User: The target is the flagellar protein FliT from Rhodopseudomonas, or possibly one domain of it. Where does my 85-residue minibinder sit on it?

Target sequence: MAHTLEQKIIGLLEQETALRQWLEQMRALIKDSRGVTVIAGLSPAETEEFLRLDPQIRAHRGAMSQTEFEAARERHAELKDKIDTALQDNAIESLSDWGGAAARG

Starting binder: PTVEDILREFLRELRRQVRRRARGVSPALLRRLVRYARKQYRRIVFFVSFDIIDEEEKVREVERQAKRLLRRIVEAFVKLHERMQ

Predicted complex (target, then binder):
């Protein structure tokens, strides 16, 4: 059951080569505590949602009404903000670790 | 201003604030910090450029996020430097 969601995530990442490469370059693809591949700042369900929404917004709205498109854009922006926040928090944490055990000693 | 102009200002201000607030910082450590900060700035540009097509909107958002990043990096580095003293 949990691996079904992970299978969806993996499939979307394989399908969306440019998005996958962008996420890898940003170091945004990580494993959660259960080993599920997620985007930093997102749960597995949110990760699947973002990977599904991103190409829908970029490619074409032919199948979506204006209302559906605007709702998709708003949700996508919410998820992107979570990713932004997590990536910036990770960067600051990384800097703070430069002192390491030696600084604490 | 371009994205490149903002980067130059970001790094100039970074060096200025670090030299003022982290007195005695070694040139080697400052160079390491500048390289780190440049990488984080490039990440911001990539992330903003992913969603924003309008150049003026892109530049404004990059500048906004760069100012936030600068503040956070300087504060974290000053604390690190104090611990190393």
């Amino acid at each position: 059951m949990a691996h079904t969601l992970e299978q969806k995530i993996i499939g979307l990442l394989e399908q969306e080569t440019a998005l996958r490469q962008w996420l890898e370059q940003m170091r945004a693809l990580i494993k959660d505590s259960r080993g599920v591949t997620v985007i930093a700042g997102l749960s597995p369900a949110e990760t699947e949602e973002f990977l599904r929404l991103d190409p829908q917004i970029r490619a074409h709205r032919g199948a979506m009404s204006q209302t559906e498109f605007e709702a998709a854009r708003e949700r996508h922006a919410e998820l992107k903000d979570k990713i932004d926040t997590a990536l910036q928090d990770n960067a600051i944490e990384s800097l703070s670790d430069w002192g390491g055990a030696a600084a604490r000693g | 201003p371009t994205v490149e102009d903002i980067l130059r200002e970001f790094l100039r201000e970074l060096r200025r604030q670090v030299r003022r607030r982290a007195r005695g910082v070694s040139p080697a450590l400052l160079r390491r910090l500048v390289r780190y900060a440049r990488k984080q700035y490039r990440r911001i540009v990539f992330f903003v450029s992913f969603d924003i097509i309008d150049e003026e909107e892109k530049v404004r958002e990059v500048e906004r996020q760069a100012k936030r990043l600068l503040r956070r990096i300087v504060e974290a580095f000053v604390k690190l430097h104090e611990r190393m003293q």

Expert: The site is mostly helical. The binder's second helix runs from the target's Leu95 and Trp98, past Ala91, to Trp22, Met26 and the charged residues around Lys80. Its third helix faces the target's stretch from Gln88 to Trp98. None of these binders has been made or tested, so all structures and binding effects are predictions.

User: Could glutamate in place of Arg32 cost the binder some of its grip?

Expert: Yes, the predicted grip loosens sharply. Arg32 lies against the target's Trp98, and with glutamate the binder cannot be placed reliably. A long, positive side chain may suit the electron-rich indole ring much better than a shorter, negative one.

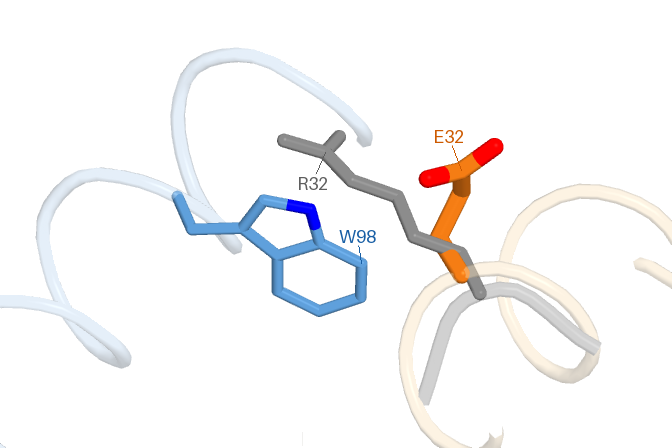
Glutamate (orange) in place of the binder's Arg32 (gray), with the target's Trp98 (blue). Only one of the repeated predictions is pictured each time, with dashes for its possible hydrogen bonds; only those that persist from model to model count as bonds in the text.

User: Can I order methionine in place of Arg72 without worrying about losing binding?

Expert: No, predicted binding drops a long way. Arg72, on the third helix, forms a salt bridge with the target's Asp89 and rests against its Ile92. This design has no dependable modelled position, but a plausible cause is that methionine offers only nonpolar contact and cannot pair with the acid.

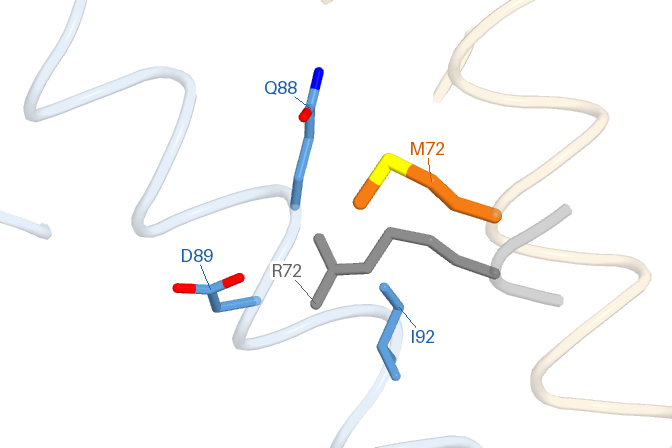
Methionine in place of the binder's Arg72, with the target's Gln88, Asp89 and Ile92.

User: Would glycine in place of Leu80 be expected to raise or lower binding?

Expert: Lower it greatly, by the predictions, so the starting binder remains the best design so far. Leu80 leans on the target's Trp98, and with glycine no trustworthy complex emerges. Glycine removes that hydrophobic side chain and tends to destabilize helices, and either could matter.

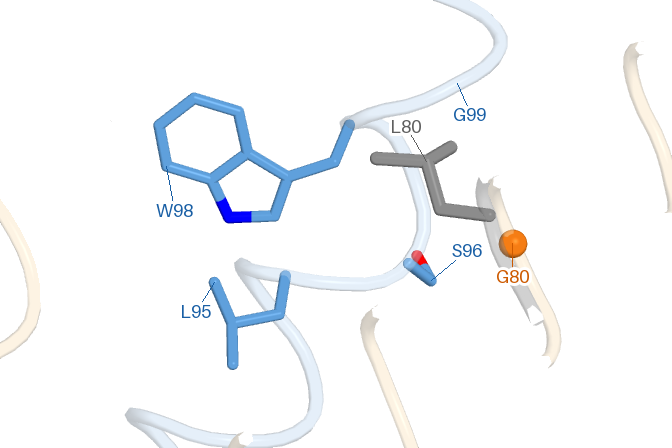
Glycine in place of the binder's Leu80, with the target's Leu95, Ser96 and Trp98.

User: Could phenylalanine in place of Tyr36 loosen the binder's hold?

Expert: No, the predicted hold tightens, and this becomes the best design so far. Tyrosine hydrogen-bonds to the backbone of the target's Ala91. Phenylalanine packs against that alanine instead, still touching the target's Leu95 and Trp98. Elsewhere, binder Leu69 reaches target Gln88, while binder Asp51 loses its salt bridge to target Arg58. In such nonpolar surroundings, burying the hydroxyl may cost more than its hydrogen bond repays.

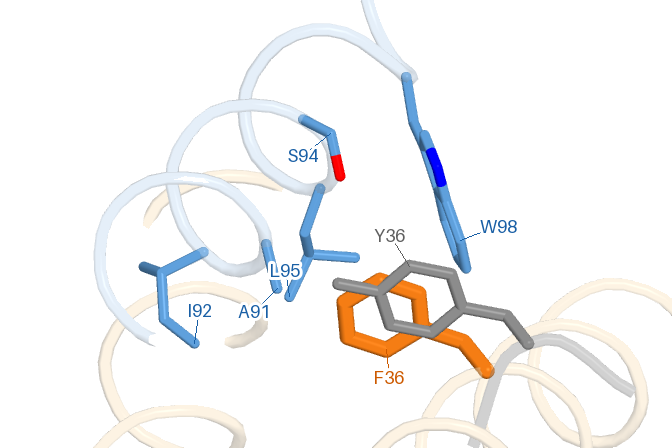
Phenylalanine in place of the binder's Tyr36, with the target's Ala91, Leu95 and Trp98.

User: Keeping Phe36, can I safely order methionine in place of Asp51?

Expert: Yes, binding is expected to hold steady, though the substitution is not carried forward. Asp51 has a salt bridge to the target's Lys80, whereas methionine nestles against the target's Trp22, Phe50 and Lys80. Binder Arg43 also loses touch with target Leu87. The new packing may roughly offset the losses.

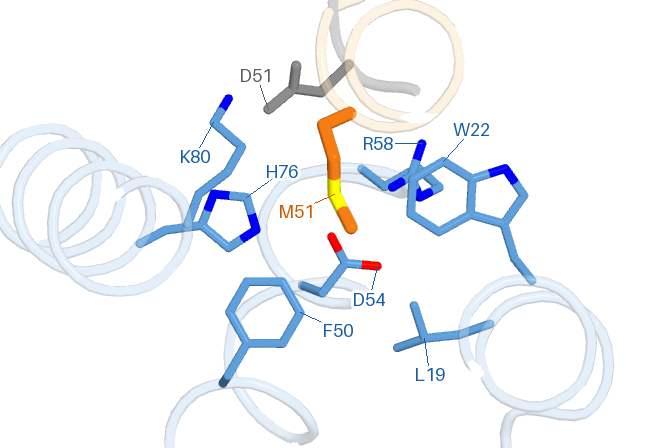
Methionine in place of the binder's Asp51, with the target's Trp22, Phe50 and Lys80.

User: Relative to the best design so far, would tyrosine in place of Arg72 be expected to raise or lower binding?

Expert: Lower it, by a wide predicted margin. Tyrosine still touches the target's Ile92, but gives up arginine's hydrogen bond to Gln88 and salt bridge to Asp89. As with methionine, packing alone seems a poor replacement for those polar links.

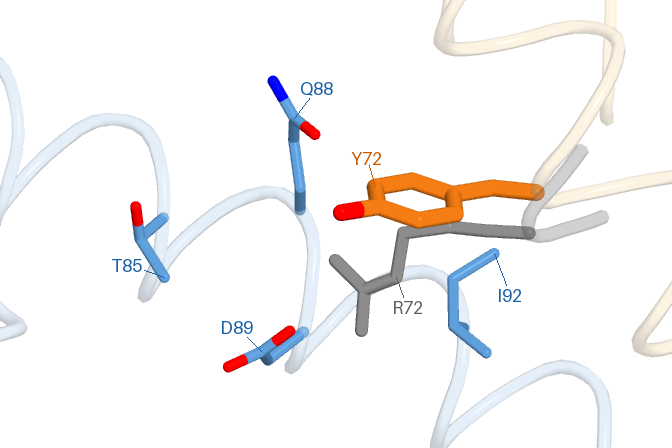
Tyrosine in place of the binder's Arg72, with the target's Gln88, Asp89 and Ile92.

User: Might tyrosine in place of Phe77 cost some grip?

Expert: No, the computed grip stays about as before, and Phe77 is retained. Phenylalanine rests on the target's Leu95, while tyrosine only grazes Leu95 and Trp98. That suggests this contact contributes little.

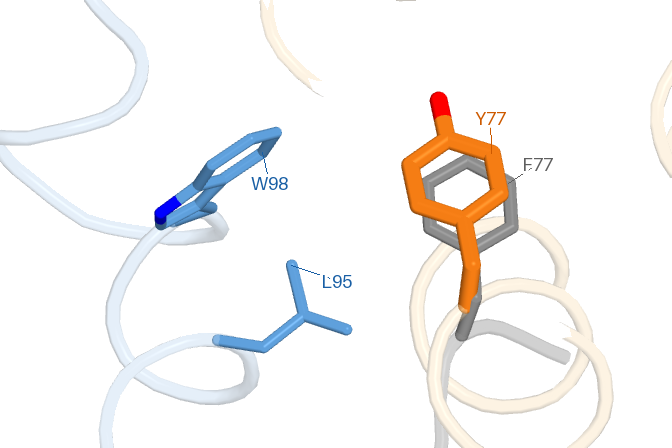
Tyrosine in place of the binder's Phe77, with the target's Leu95 and Trp98.

User: Can I use tyrosine in place of the binder's Phe50 without losing binding?

Expert: Yes, predicted binding holds level, so Phe50 stays. Either ring sits among the target's Leu19, Trp22, Asp54 and Arg58. Phenylalanine hydrogen-bonds to that arginine through its backbone, and tyrosine through its side chain. The pocket appears to accept a hydroxyl without rewarding it.

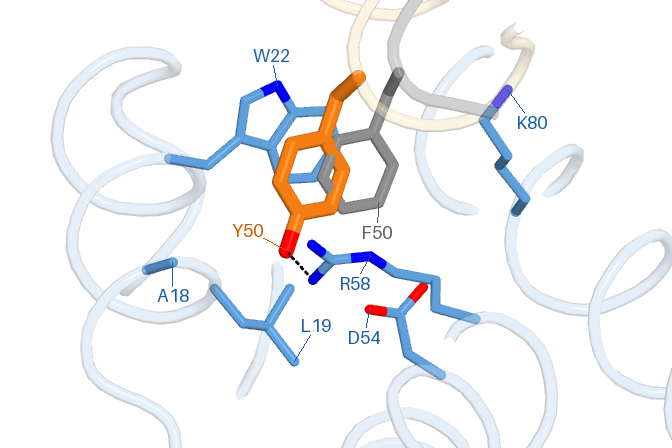
Tyrosine in place of the binder's Phe50, with the target's Leu19, Trp22, Asp54 and Arg58.

User: Which way would tyrosine in place of Ile44 be expected to move binding?

Expert: Down, the predictions say. Ile44 just brushes the target's Gln88, whereas tyrosine packs against its Asp84, Leu87 and Gln88 and hydrogen-bonds to the backbone there. Meanwhile, binder Arg43 loses target Leu87, and binder Phe50 loses target Asp54. The larger ring may shift its neighbors, but the contacts do not clearly explain the drop.

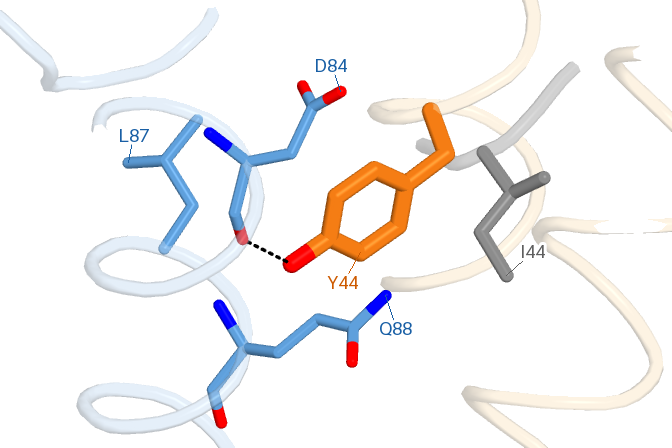
Tyrosine in place of the binder's Ile44, with the target's Asp84, Leu87 and Gln88.

User: Could isoleucine in place of Phe36 weaken the grip?

Expert: Yes, the modelled grip weakens severely. Phe36 spans the target's Ala91, Leu95 and Trp98, and with isoleucine the binder's placement becomes uncertain. A shorter, branched side chain probably cannot cover this patch as a flat ring does, even though both are hydrophobic.

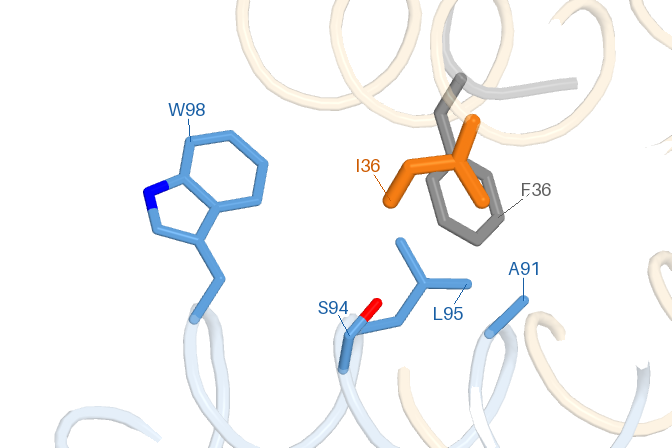
Isoleucine in place of the binder's Phe36, with the target's Ala91, Leu95 and Trp98.

User: Can I order methionine in place of Phe46 without sacrificing binding?

Expert: Yes, binding is predicted to improve, making this the best design so far. Phe46 lies on the target's Trp22 and Met26. Methionine lies on the target's Gln25 and Met26, and its backbone hydrogen-bonds to Trp22. Binder Arg68 also gains a hydrogen bond to target Gln88. A slimmer side chain may let the helix settle where the backbone bond can form.

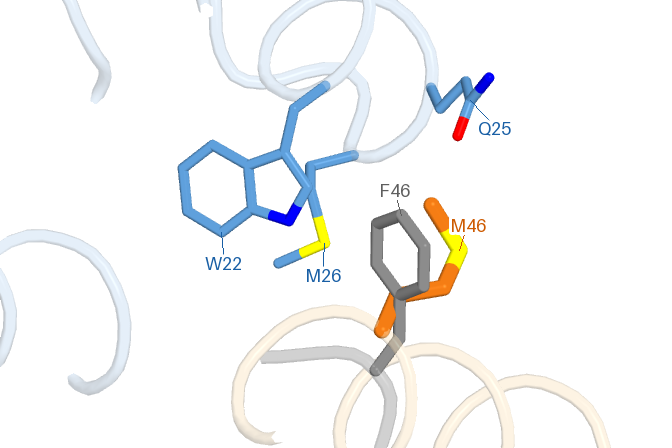
Methionine in place of the binder's Phe46, with the target's Trp22, Gln25 and Met26.

User: With Met46 carried forward, would tyrosine in place of Phe36 be predicted to raise or lower binding?

Expert: It is expected to lower it. The ring keeps its packing and regains the hydrogen bond to the backbone of target Ala91, but binder Arg43 loses target Leu87, and binder Arg72 loses its hydrogen bond to target Gln88. Again, the hydroxyl appears to fit this nonpolar patch poorly.

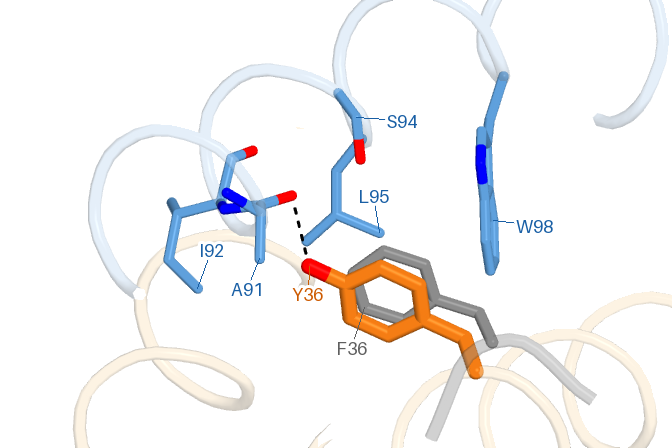
Tyrosine in place of the binder's Phe36, with the target's Ala91, Leu95 and Trp98.

User: Could glutamine in place of Arg72 cost the binder some hold?

Expert: Yes, the predicted hold slackens. Glutamine keeps contact with the target's Ile92 but loses Gln88 and Asp89. Taken with methionine and tyrosine, this suggests the position needs arginine's positive charge and reach, which a neutral amide cannot supply.

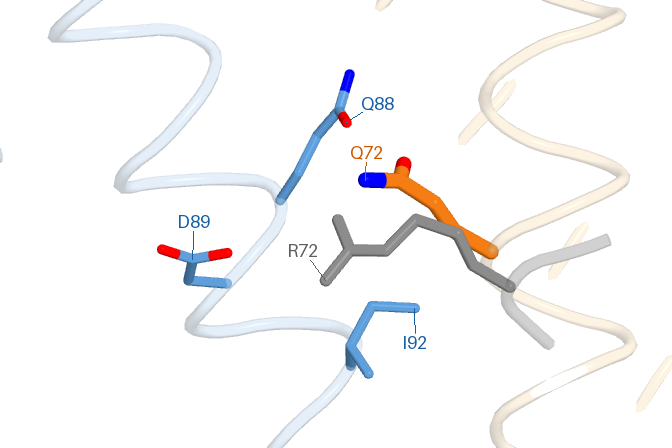
Glutamine in place of the binder's Arg72, with the target's Gln88, Asp89 and Ile92.

User: Is alanine in place of Gln40 safe to order?

Expert: No, binding is expected to drop. Gln40 rests against the target's Ala91, while alanine makes no lasting contact. New polar links appear on the binder's third helix, but binder Arg43 and Met46 lose their hydrogen bonds to target Leu87 and Trp22. Glutamine's length may help seat the second helix.

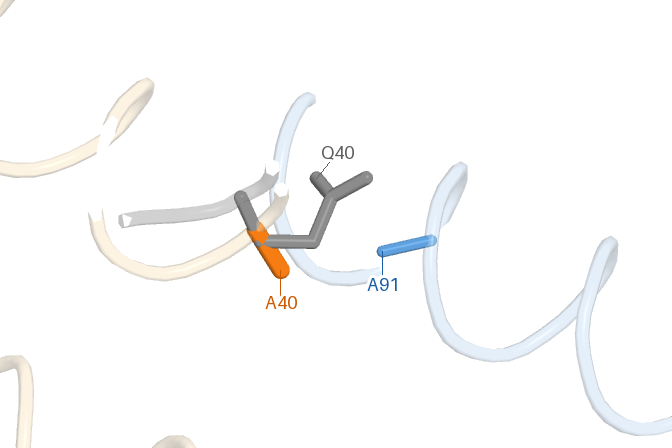
Alanine in place of the binder's Gln40, with the target's Ala91.

User: Would serine in place of Phe47 be expected to raise or lower binding?

Expert: Raise it greatly, by the predictions, and this becomes the best design so far. Phe47 presses on the target's Trp22, Met26, Lys80, Ile83 and Asp84. Serine gives up that packing, keeps its backbone bond to Lys80, and adds side-chain hydrogen bonds to Lys80 and Asp84. Binder Arg43 now bonds to the backbone of target Met26, and binder Phe50 reaches the target's Phe50 and Lys80. A small hydroxyl probably suits the charged pair better than a bulky ring does.

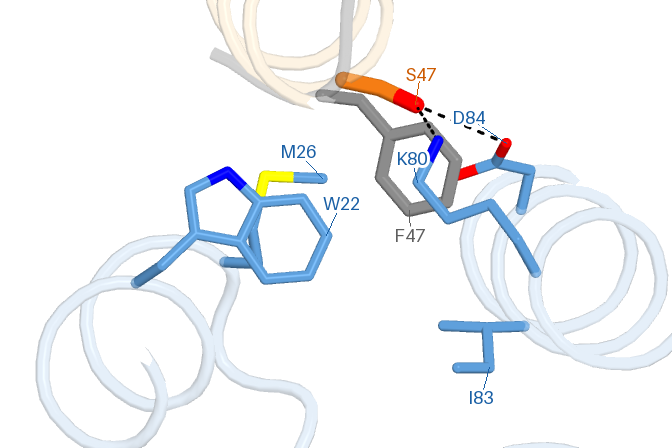
Serine in place of the binder's Phe47, with the target's Trp22, Met26, Lys80 and Asp84.

User: Keeping Ser47, could isoleucine in place of Met46 loosen the grip?

Expert: No, the modelled grip is much the same, and Met46 stays. Isoleucine preserves the backbone bond to the target's Trp22 and the contacts with its Gln25 and Met26, and also leans on Trp22. Either medium-sized nonpolar side chain seems to fit.

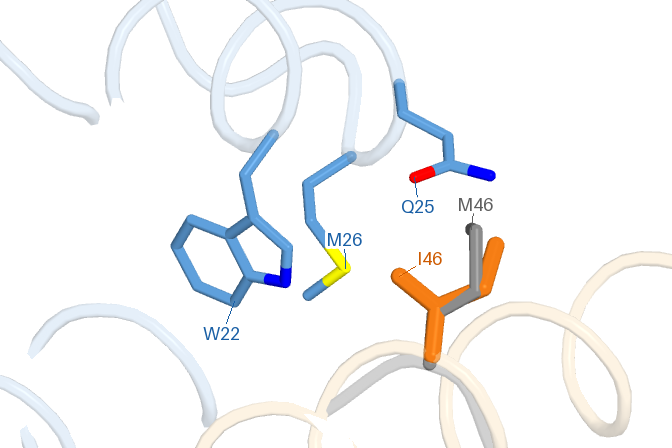
Isoleucine in place of the binder's Met46, with the target's Trp22, Gln25 and Met26.

User: Can I order tryptophan in place of Asp51 without worrying about binding?

Expert: No, predicted binding falls steeply. Tryptophan spreads over the target's Leu19, Trp22, Phe50, Asp54, His76 and Lys80, but that lysine loses both its salt bridge and its hydrogen bonds to binder Ser47. Methionine is tolerated here without the salt bridge, albeit alongside Phe47, so the likelier cause is bulk that disturbs the serine's bonds.

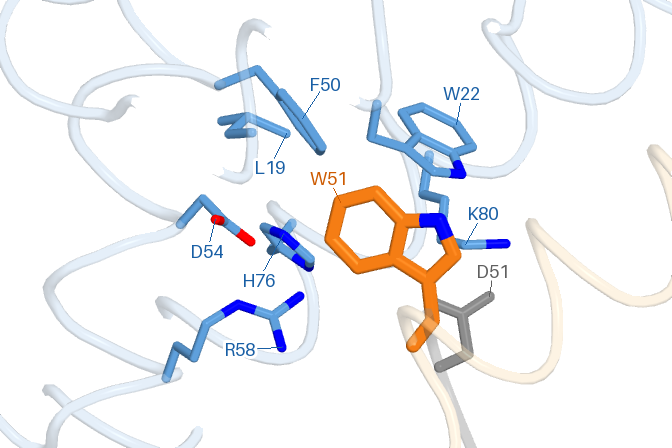
Tryptophan in place of the binder's Asp51, with the target's Trp22, Phe50, His76 and Lys80.

User: Which design is best overall?

Expert: The one combining Phe36, Met46 and Ser47, which is predicted to bind far better than the starting binder.

Its sequence: PTVEDILREFLRELRRQVRRRARGVSPALLRRLVRFARKQYRRIVMSVSFDIIDEEEKVREVERQAKRLLRRIVEAFVKLHERMQ

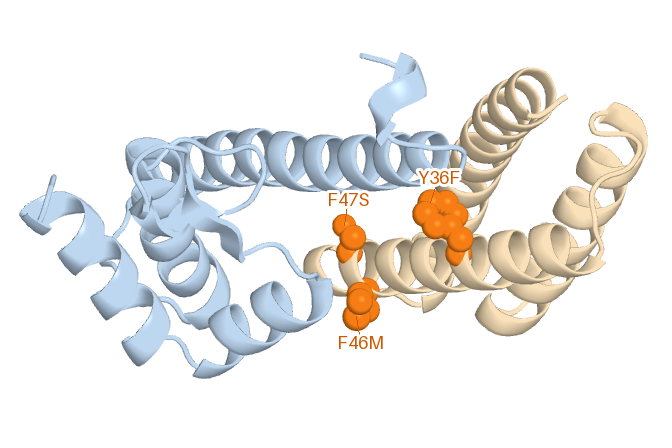
The whole final complex, with the target pale blue, the binder pale orange and the side chains that differ from the start as orange spheres.

User: What does this target want from a binder?

Expert: Around the target's Ala91, Leu95 and Trp98, the predictions favor close cover from the binder's Arg32, Phe36, Gln40 and Leu80. Position 36 does best with a plain aromatic ring. They also favor a long, positive side chain at binder position 72, where arginine engages the target's Gln88 and Asp89.

At the other end, they favor methionine or isoleucine at 46 beside the target's Met26, an aromatic ring at 50 against its Leu19 and Trp22, and especially a small, polar serine at 47 for its Lys80 and Asp84. Binder position 77 accepts either phenylalanine or tyrosine.

They disfavor glutamate at 32, tyrosine or isoleucine at 36, trimming 40 or 80, neutral replacements at 72, and large rings at 44, 47 or 51, even where those rings touch more of the target.